The target is a transposase IS200-like domain-containing protein from an unclassified Okeania.

Target sequence: MPRLPRNLPSNCTFHITVRCNNKEFNLAKRATRELLLEVIAKAKKKFEFKLYGLCIMRNHIHYLLAPENPEELPKLMHWLNWYSAMVLNQFLNRTGHFWEQRYFSQAISNNDSDRILKTLRYIHANPKAAGLRLGFTYAFSNYGSYAQLTDDGLTE

Starting binder: DEEEKLFRLALSFLKENGFSSKEFNVKIIETDEGGLVVVIIDVKVSKSQRKRLMKLAEENIKLPVKIVYMF

A model of the two together, with the target as the first chain:
Amino acid sequence: MPRLPRNLPSNCTFHITVRCNNKEFNLAKRATRELLLEVIAKAKKKFEFKLYGLCIMRNHIHYLLAPENPEELPKLMHWLNWYSAMVLNQFLNRTGHFWEQRYFSQAISNNDSDRILKTLRYIHANPKAAGLRLGFTYAFSNYGSYAQLTDDGLTE
Amino acid sequence: DEEEKLFRLALSFLKENGFSSKEFNVKIIETDEGGLVVVIIDVKVSKSQRKRLMKLAEENIKLPVKIVYMF
């Protein structure tokens, strides 16, 4: 897919989908979700971005996030995917690529609040199996697969 | 607690071997088999140092320990 020119304003939000390599279900275990949350927490200290939505499925993850500078998205995603792959592969005793090399990315203008809300609802209405246990209680949850979305100190 | 014990133990080990105290993280996570202490080391540690650190953790930490090396 050809990339759009990067002349967007600094107030973009991105819907990102990252998939496990070969569609494997390597995110099903509770421990992988906990470790992934720790990696995301480290990313929040390393990069400037807001995380509005997070949903961890058994074979992919959805983010709804906004880097302070949209041009930094490739650096953020490269680090996130590299660090999490190293941690999760070692935890699971895997070798090879943990993630598919390409991820889905869709930019949404922050002025399009209807699109942002629809995307957030889509993310939370499509759980497949795993759940997301977050550190603090929020009103969010994934109902189809035992997942709950709670206050995690990570999302806005 | 076990998280603080492992943090202090890893801190001492890494400093004695010339590494910065800021180059690791410790977290207890919940698994189906109970608590697991995970250490993520952000500096390159030799194979012999990895073996020594794991032995030290096994001798002093009651929970299972997993050590992840980023380099």
């Amino acid at each position: 897919m050809p990339r759009l020119p990067r002349n967007l304003p600094s107030n973009c939000t991105f819907h990102i989908t990252v998939r496990c390599n070969n569609k494997e279900f390597n995110l099903a275990k509770r421990a992988t979700r906990e470790l992934l949350l720790e990696v995301i927490a480290k990313a929040k200290k390393k990069f400037e971005f807001k995380l509005y939505g997070l949903c961890i499925m058994r074979n992919h993850i959805h983010y709804l996030l906004a880097p302070e500078n949209p041009e930094e998205l490739p650096k953020l995603m490269h680090w996130l995917n590299w660090y999490s792959a190293m941690v999760l592969n070692q935890f699971l005793n895997r070798t090879g690529h943990f993630w598919e090399q390409r991820y889905f990315s869709q930019a949404i203008s922050n002025n399009d609040s209807d699109r942002i809300l629809k995307t957030l609802r889509y993310i939370h209405a499509n759980p497949k199996a795993a759940g997301l246990r977050l550190g603090f209680t929020y009103a969010f949850s994934n109902y189809g697969s035992y997942a709950q979305l709670t206050d995690d100190g990570l999302t806005e | 607690d076990e998280e603080e014990k492992l943090f202090r133990l890893a801190l001492s080990f890494l400093k004695e071997n010339g590494f910065s105290s800021k180059e690791f993280n410790v977290k207890i996570i919940e698994t189906d088999e109970g608590g697991l202490v995970v250490v993520i080391i952000d500096v390159k540690v030799s194979k012999s140092q990895r073996k020594r650190l794991m032995k030290l953790a096994e001798e002093n930490i009651k929970l299972p320990v997993k050590i992840v090396y980023m380099f």

Nothing here is measured in a lab: the structures and the effect of each change are all computed predictions.

## Mutant 1: T31L+V38S

The template, meaning the best design so far, is at first the starting binder. Its T31, on the first strand, only grazes target A31, while V38, on the second, rests against target L35.

The predicted effect of T31L+V38S on binding is strongly detrimental. Neither new residue holds a contact, and the binder shifts, losing the links from its D42 to target K42 and Y83. Serine may be too polar for the spot beside L35, but either swap could be responsible. Both are dropped.

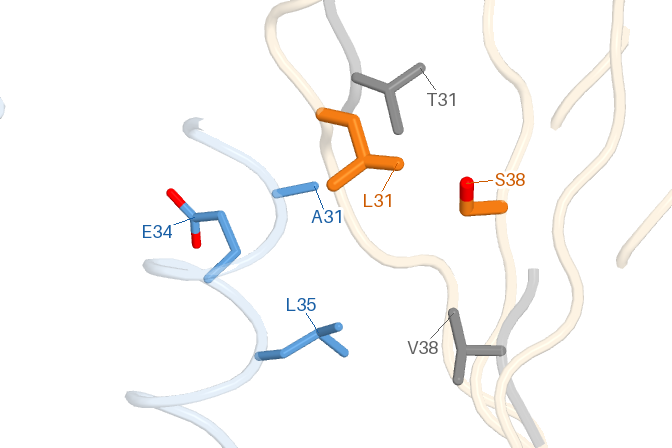
T31L+V38S near target A31, E34 and L35, with old side chains in gray, new ones in orange and target residues in blue. Only one of the repeated predictions is pictured each time, with dashes for its possible hydrogen bonds; the description keeps to bonds found in a majority of the models.

## Mutant 2: I40F+I67D

Binder I40, on the second strand, lies against target Y83 and V87. I67, on the third, just brushes target Q90.

With I40F+I67D, the binder is expected to bind far less tightly. It takes up a different pose in which neither new residue engages the target. The ring may be too bulky for the isoleucine's place, or the aspartate may unsettle its strand, and this mutant cannot tell the two apart. Neither is kept.

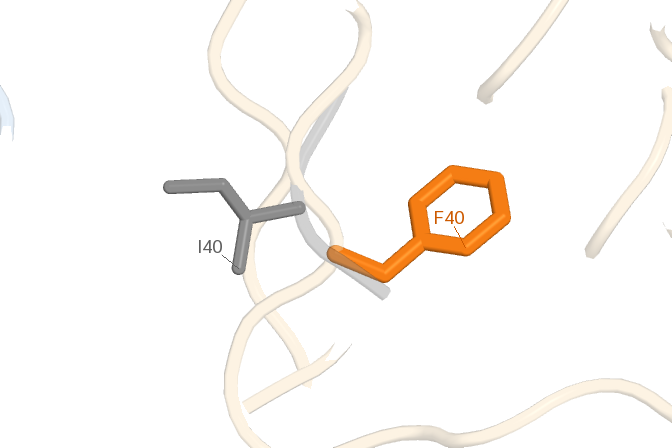
I40F, with the old binder laid onto the new pose and no target residue near enough to draw.

## Mutant 3: Y69R+M70Q

On the binder's third strand, Y69 makes a backbone hydrogen bond to target Q90, and M70 nestles against target W82, Y83 and M86.

Should Y69R+M70Q be adopted, the target is predicted to be held much more weakly. No reliable placement of the binder emerges, so there are no new contacts to read. A polar glutamine plausibly suits that greasy patch poorly, though the arginine may share the blame. The template stays.

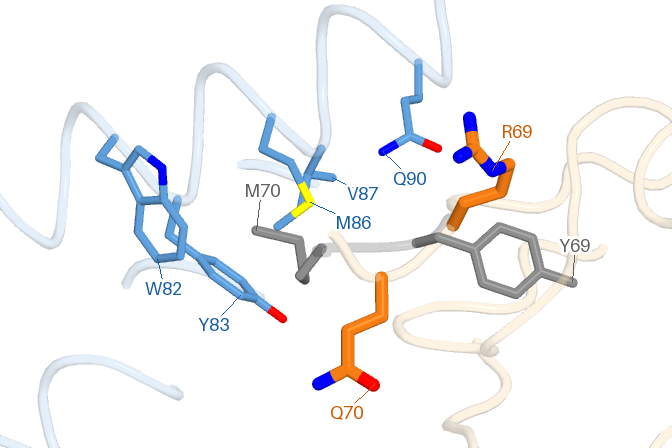
Y69R+M70Q beside target W82, Y83, M86, V87 and Q90.

## Mutant 4: K22E

K22 sits in a binder loop and has no lasting contact with the target.

Relative to the template, K22E seems to leave predicted complex formation unaffected. The glutamate also stays clear of the target, which probably explains why reversing the charge matters so little. Binder E30 loses touch with target R30 at no evident cost. The swap is not carried forward.

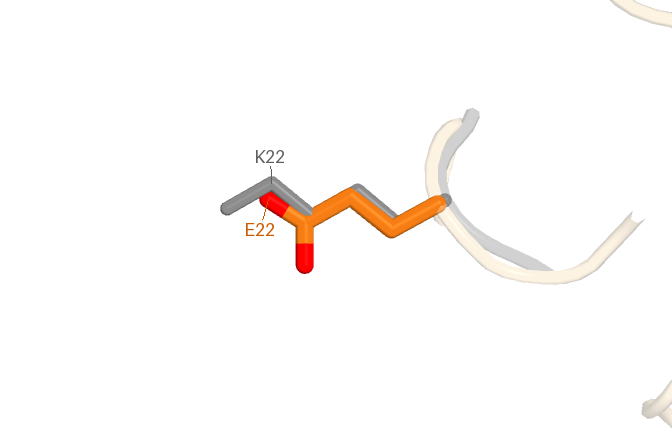
K22E, with no target residue close enough to show.

## Mutant 5: V68H

Binder V68, on the third strand, fits against target V87 and Q90.

The computed effect of V68H on binding is severely detrimental. The binder can no longer be placed with confidence. Histidine is larger and more polar than valine and less inclined to form a strand, so it likely fits this close-set spot badly. V68 is retained.

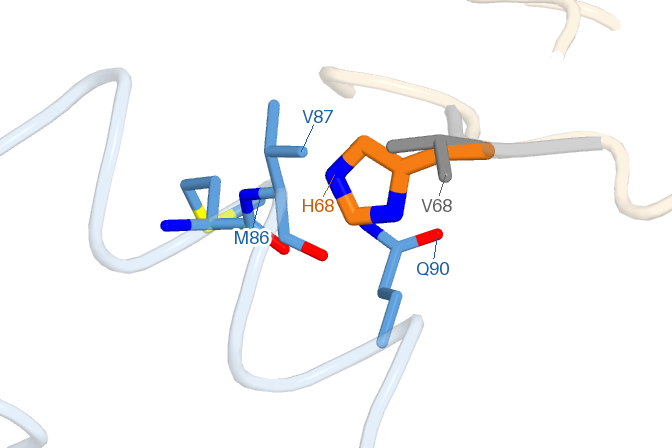
V68H laid onto the earlier design's pose, next to target M86, V87 and Q90.

## Mutant 6: I40W

This swap returns to the binder isoleucine that meets target Y83 and V87.

With I40W, the binder is expected to bind much less tightly. The tryptophan keeps Y83 and reaches target L35 and E38, but gives up V87. Elsewhere, binder F71 parts from target W82, and binder E30 from target R30. As may be true of phenylalanine here, a large ring seems to disturb the seating of the sheet more than its new contacts can repay. I40 stays.

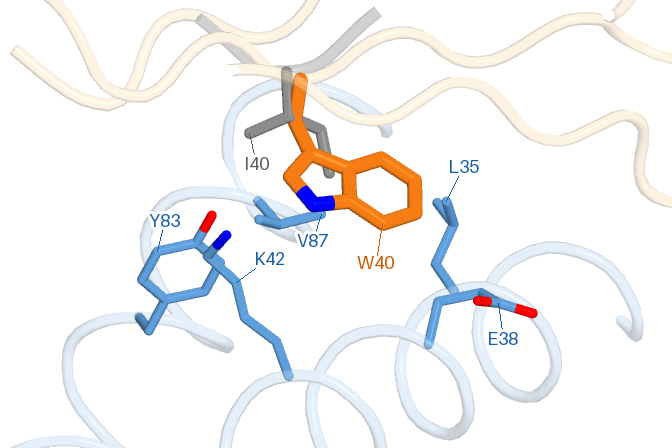
I40W among target L35, E38, K42, Y83 and V87.

## Mutant 7: M70T

Binder M70 spreads its long, flexible side chain across target W82, Y83 and M86.

Should M70T be adopted, the model predicts a weaker hold on the target. Threonine reaches only Y83, and the neighboring binder F71 also loses target W82. A short, partly polar side chain probably cannot cover the hydrophobic surface that methionine does. The swap is set aside.

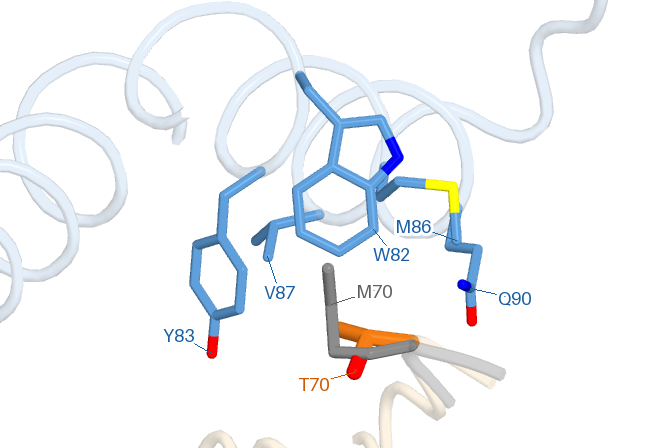
M70T with target W82, Y83, M86, V87 and Q90.

## Mutant 8: R50Q

R50 lies on the binder's second helix and makes no consistent contact with the target.

Relative to the template, R50Q seems to favor formation of the modelled complex. The glutamine does not engage the target either, and the only change at the interface is that binder E30 lets go of target R30. The contacts do not explain the gain. R50Q becomes part of the template.

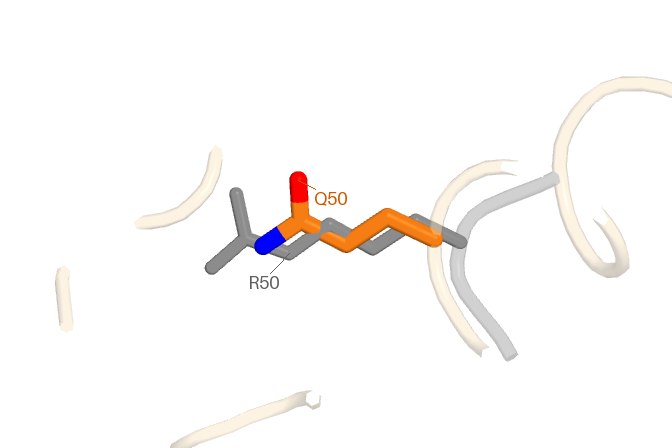
R50Q, with no target residue within drawing range.

## Mutant 9: I41K

Binder I41, on the second strand between I40 and D42, has no regular partner on the target.

The predicted effect of I41K on binding is favorable. The lysine forms a salt bridge with target E38, and the pose shifts. Binder D32 gains a salt bridge to target R30 and a hydrogen bond to its backbone, and binder V37 takes over from L36 against target F91. Meanwhile binder V38 leaves target L35, and binder I40 leaves target Y83.

A long, positive side chain suits the acidic E38, although the gain may owe as much to the new seating as to that one pairing. I41K joins R50Q in the template.

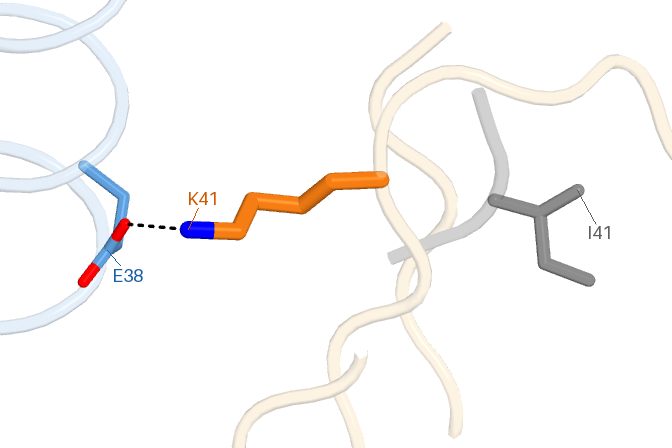
I41K and target E38, with the old binder laid onto the new pose.

## Mutant 10: R52E

R52, on the binder's second helix, does not hold any contact with the target.

With R52E, the binder is expected to bind about as tightly as before. The glutamate finds no partner, and the interface is unchanged. This suggests that making the helix less positive is not enough in itself to help. The template keeps R52.

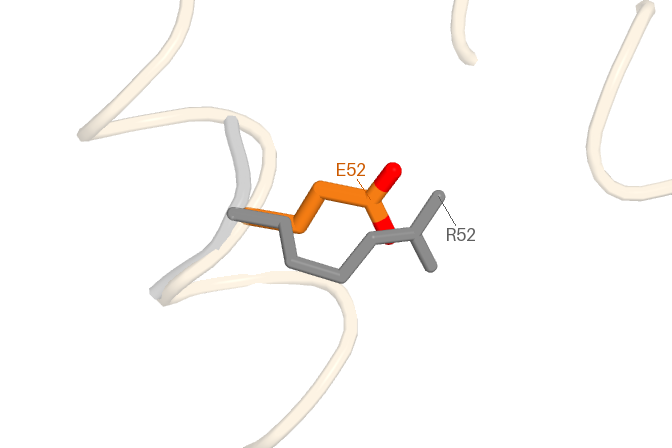
R52E, with no target residue nearby to draw.

## Mutant 11: V68A+F71H

In the shifted pose, binder V68 sits against target L35, Q90 and F91. F71, the binder's last residue, makes a backbone hydrogen bond to target Y83.

Should V68A+F71H be adopted, the predicted hold on the target becomes far weaker. Alanine touches only L35, while the histidine's backbone bonds to target K42 as well as Y83. Binder Y69 loses its backbone bond to target Q90, and binder D32 its salt bridge to target R30. Alanine is plausibly too small to anchor the strand, but the histidine cannot be cleared. Both are dropped.

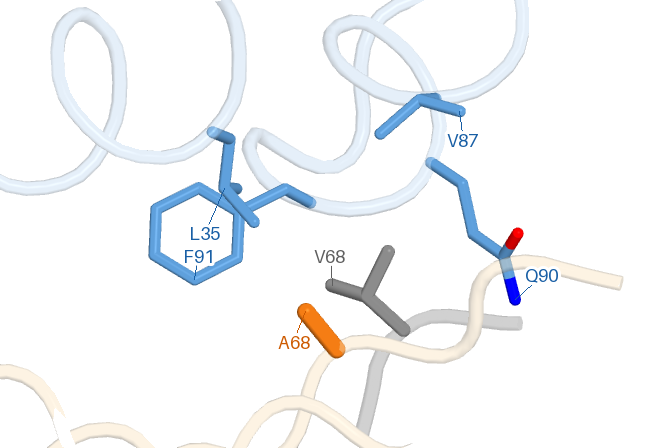
V68A beside target L35, V87, Q90 and F91.

## Mutant 12: V38A

Binder V38 first touched target L35, but has had no stable contact since the pose moved.

Relative to the template, V38A seems to make little difference to predicted complex formation. Alanine is likewise out of contact, and the salt bridge from binder D32 to target R30 lapses without apparent penalty. In this pose the position evidently needs little bulk, which need not have been true of the starting pose. V38 remains.

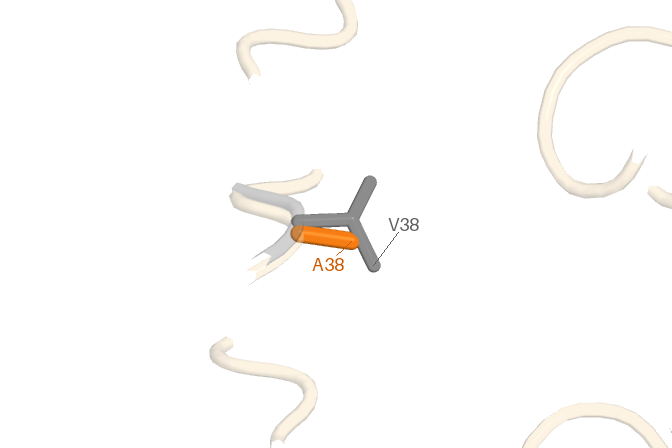
V38A, with no target residue close enough to appear.

## Mutant 13: R8D+F71P

R8, on the binder's first helix, does not engage the target. F71 bonds to target Y83 through its backbone.

The computed effect of R8D+F71P on binding is favorable. D8 stays out of contact, and the backbone of P71 bonds to both target K42 and Y83, while binder D32 loses its salt bridge to target R30. Proline may steady the end of the chain, but the gain cannot be assigned to either swap alone. Both enter the template.

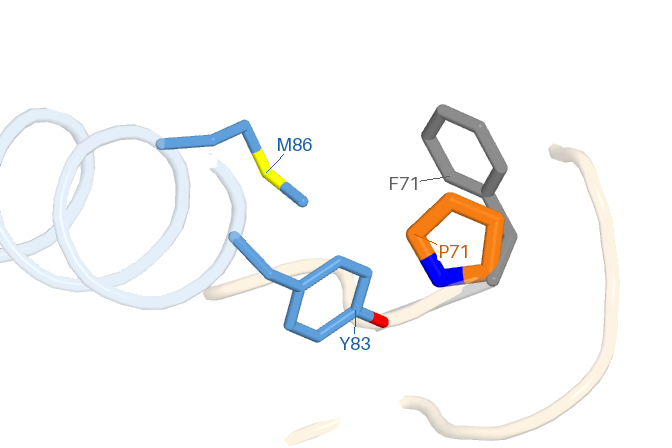
F71P next to target Y83 and M86.

## Mutant 14: Y69I

Binder Y69 meets the target through a backbone hydrogen bond to Q90.

With Y69I, the binder is expected to bind just as tightly. Isoleucine preserves the bond. Because the contact belongs to the main chain, another residue that favors strands can probably stand in for tyrosine, though that need not extend to every side chain. Y69 is kept.

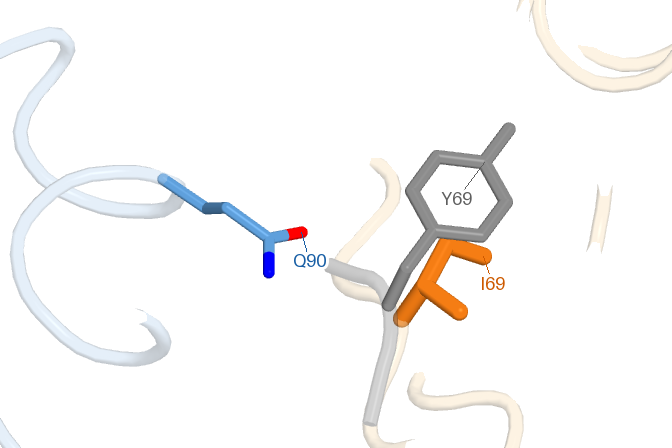
Y69I alongside target Q90.

## Mutant 15: M70R

Binder M70 now lies among target E38, V39, Y83 and V87, and its backbone bonds to Y83.

Should M70R be adopted, the target is predicted to be held far more weakly. The prediction no longer settles on a trustworthy pose. Although the acidic E38 is close, the rest of the pocket is largely nonpolar, and burying a charge there is likely costly. This fits the poorer showing of threonine, and methionine stays.

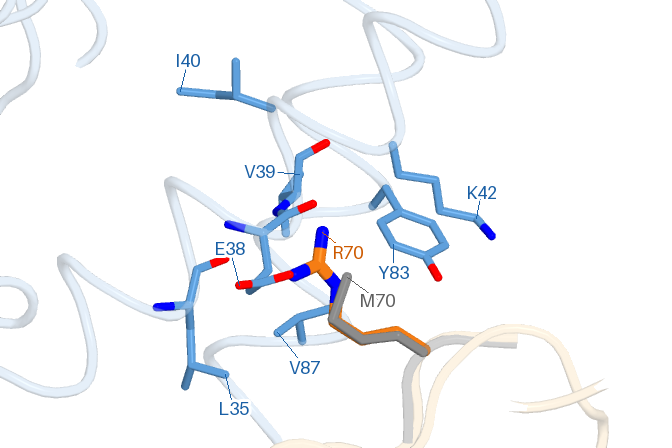
M70R laid onto the earlier design's pose, among target L35, E38, V39, K42, Y83 and V87.

## Mutant 16: P71A

Binder P71 ends the chain with backbone hydrogen bonds to target K42 and Y83.

Relative to the template, P71A seems to disfavor the modelled complex. Alanine makes the same bonds, so the contacts do not account for the loss. Proline's ring may hold the terminus in a useful shape that alanine leaves looser. The histidine tried earlier also made these bonds, so they alone do not appear to secure a good result. P71 is retained.

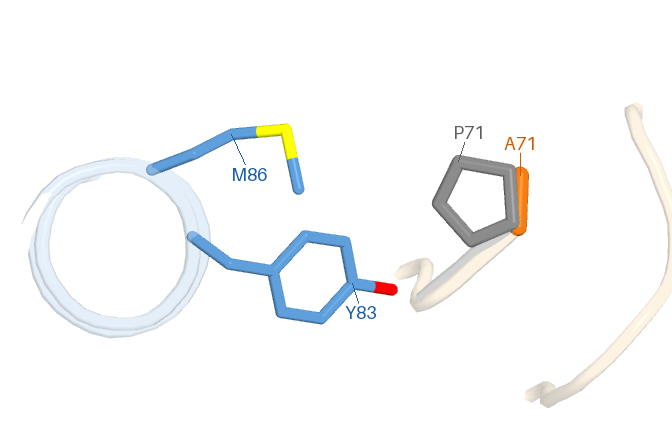
P71A near target Y83 and M86.

## Mutant 17: I29D+Y69W

Binder I29, on the first strand, is tucked against target A31, E34 and L35. Y69 supplies the backbone bond to target Q90.

The predicted effect of I29D+Y69W on binding is heavily detrimental. The aspartate trades its packing for a salt bridge with target R30, while the tryptophan keeps the Q90 bond. Binder K27 no longer lies against target E38, though binder T31 and V39 pick up target F91 and L35, respectively. An exposed salt bridge is probably poor compensation for lost hydrophobic contact, but the tryptophan's bulk may also matter. Neither swap is kept.

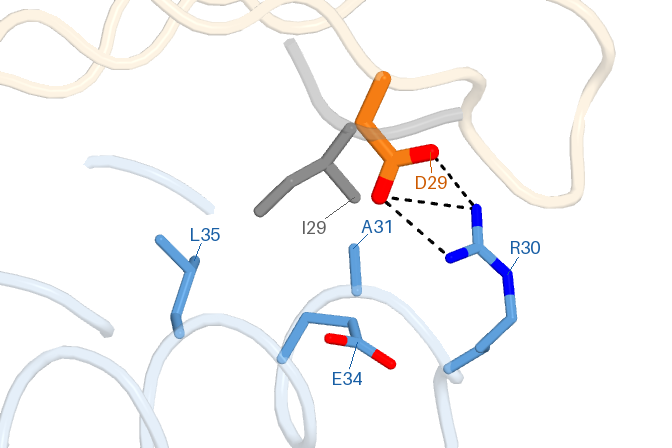
I29D with target R30, A31, E34 and L35.

## Mutant 18: D42V+Y69K

Binder D42, in the loop after the second strand, forms a salt bridge with target K42. Y69 bonds through its backbone to target Q90.

With D42V+Y69K, the binder is expected to bind far less tightly. No dependable pose is found. Valine cannot pair with the target's lysine, which is one likely cause. However, both mutants with a positive residue at binder position 69 lose their pose, so the new lysine is suspect too. The template is unchanged.

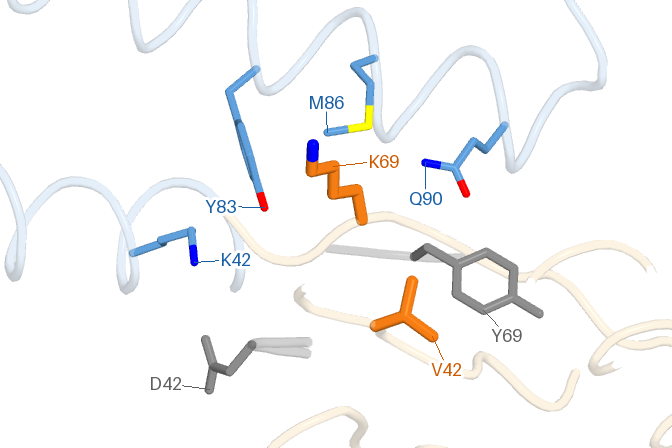
D42V+Y69K laid onto the earlier design's pose, by target K42, Y83, M86 and Q90.

## Mutant 19: V68L

In the current template, binder V68 rests against target Q90 and F91.

Should V68L be adopted, the computed hold on the target weakens. Leucine keeps both contacts and adds target L35, so the loss is not for want of contact. Taken with histidine and, less cleanly, alanine, the result suggests that valine's compact, branched shape best suits both the strand and the space available. V68 stays.

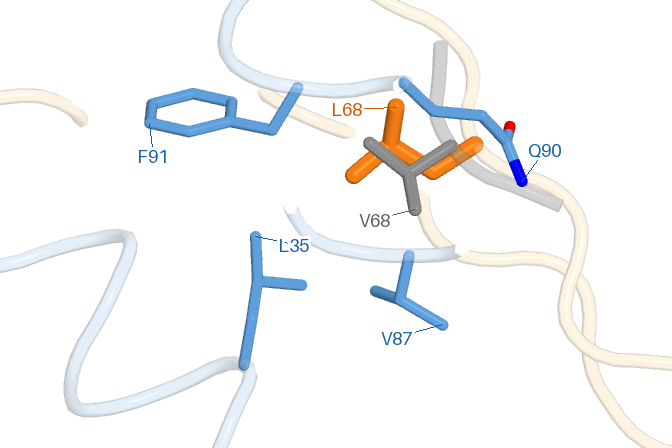
V68L among target L35, V87, Q90 and F91.

## What the target wants

The best design is the starting binder with R8D+I41K+R50Q+F71P. It is predicted to bind far better than the start, with a confidently modelled interface.

Final binder: DEEEKLFDLALSFLKENGFSSKEFNVKIIETDEGGLVVVIKDVKVSKSQQKRLMKLAEENIKLPVKIVYMP

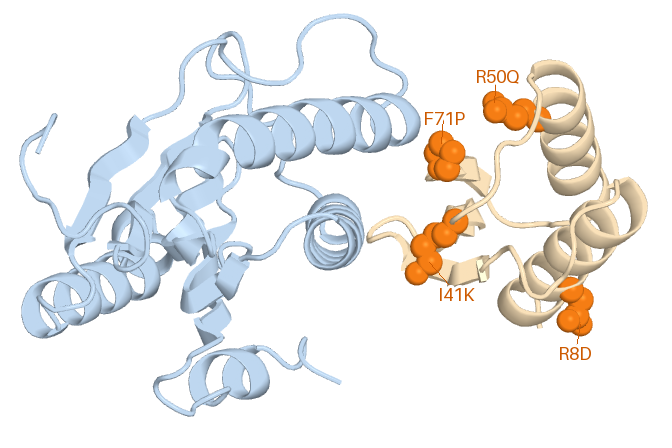
The whole final complex, with the target in pale blue, the binder in pale orange and the side chains that differ from the start as orange spheres.

The predictions favor a binder that lays its strands across the target's helical face, around L35, E38, V39, Y83, V87, Q90 and F91. The clearest preferences are on the binder's third strand: valine at 68 against target Q90 and F91, and a long, nonpolar methionine at 70 against target V39, Y83 and V87. Between them, position 69 bonds to target Q90 through its backbone and accepts tyrosine or isoleucine. At 71, proline does better than alanine. Binder I29 and V37 add hydrophobic contact with target L35 and F91, respectively, though neither is tested alone.

Around this core, the predictions favor complementary charges. Binder K27 and K41 pair with target E38, binder D42 with target K42, and binder E33 with target K29. Of these, only K41 is supported by a single swap. Q50 and D8 are worth carrying along, although neither has a contact to explain it and D8 is never separated from P71.

The predictions disfavor polar or charged residues at binder position 70, a change of size at 68 and, at least in the starting pose, large rings at 40. Paired swaps also counsel caution over removing I29 or D42, or putting a positive charge at 69. Added contacts are no guarantee of gain, since I40W and V68L both reach new target residues and are still predicted to bind less well.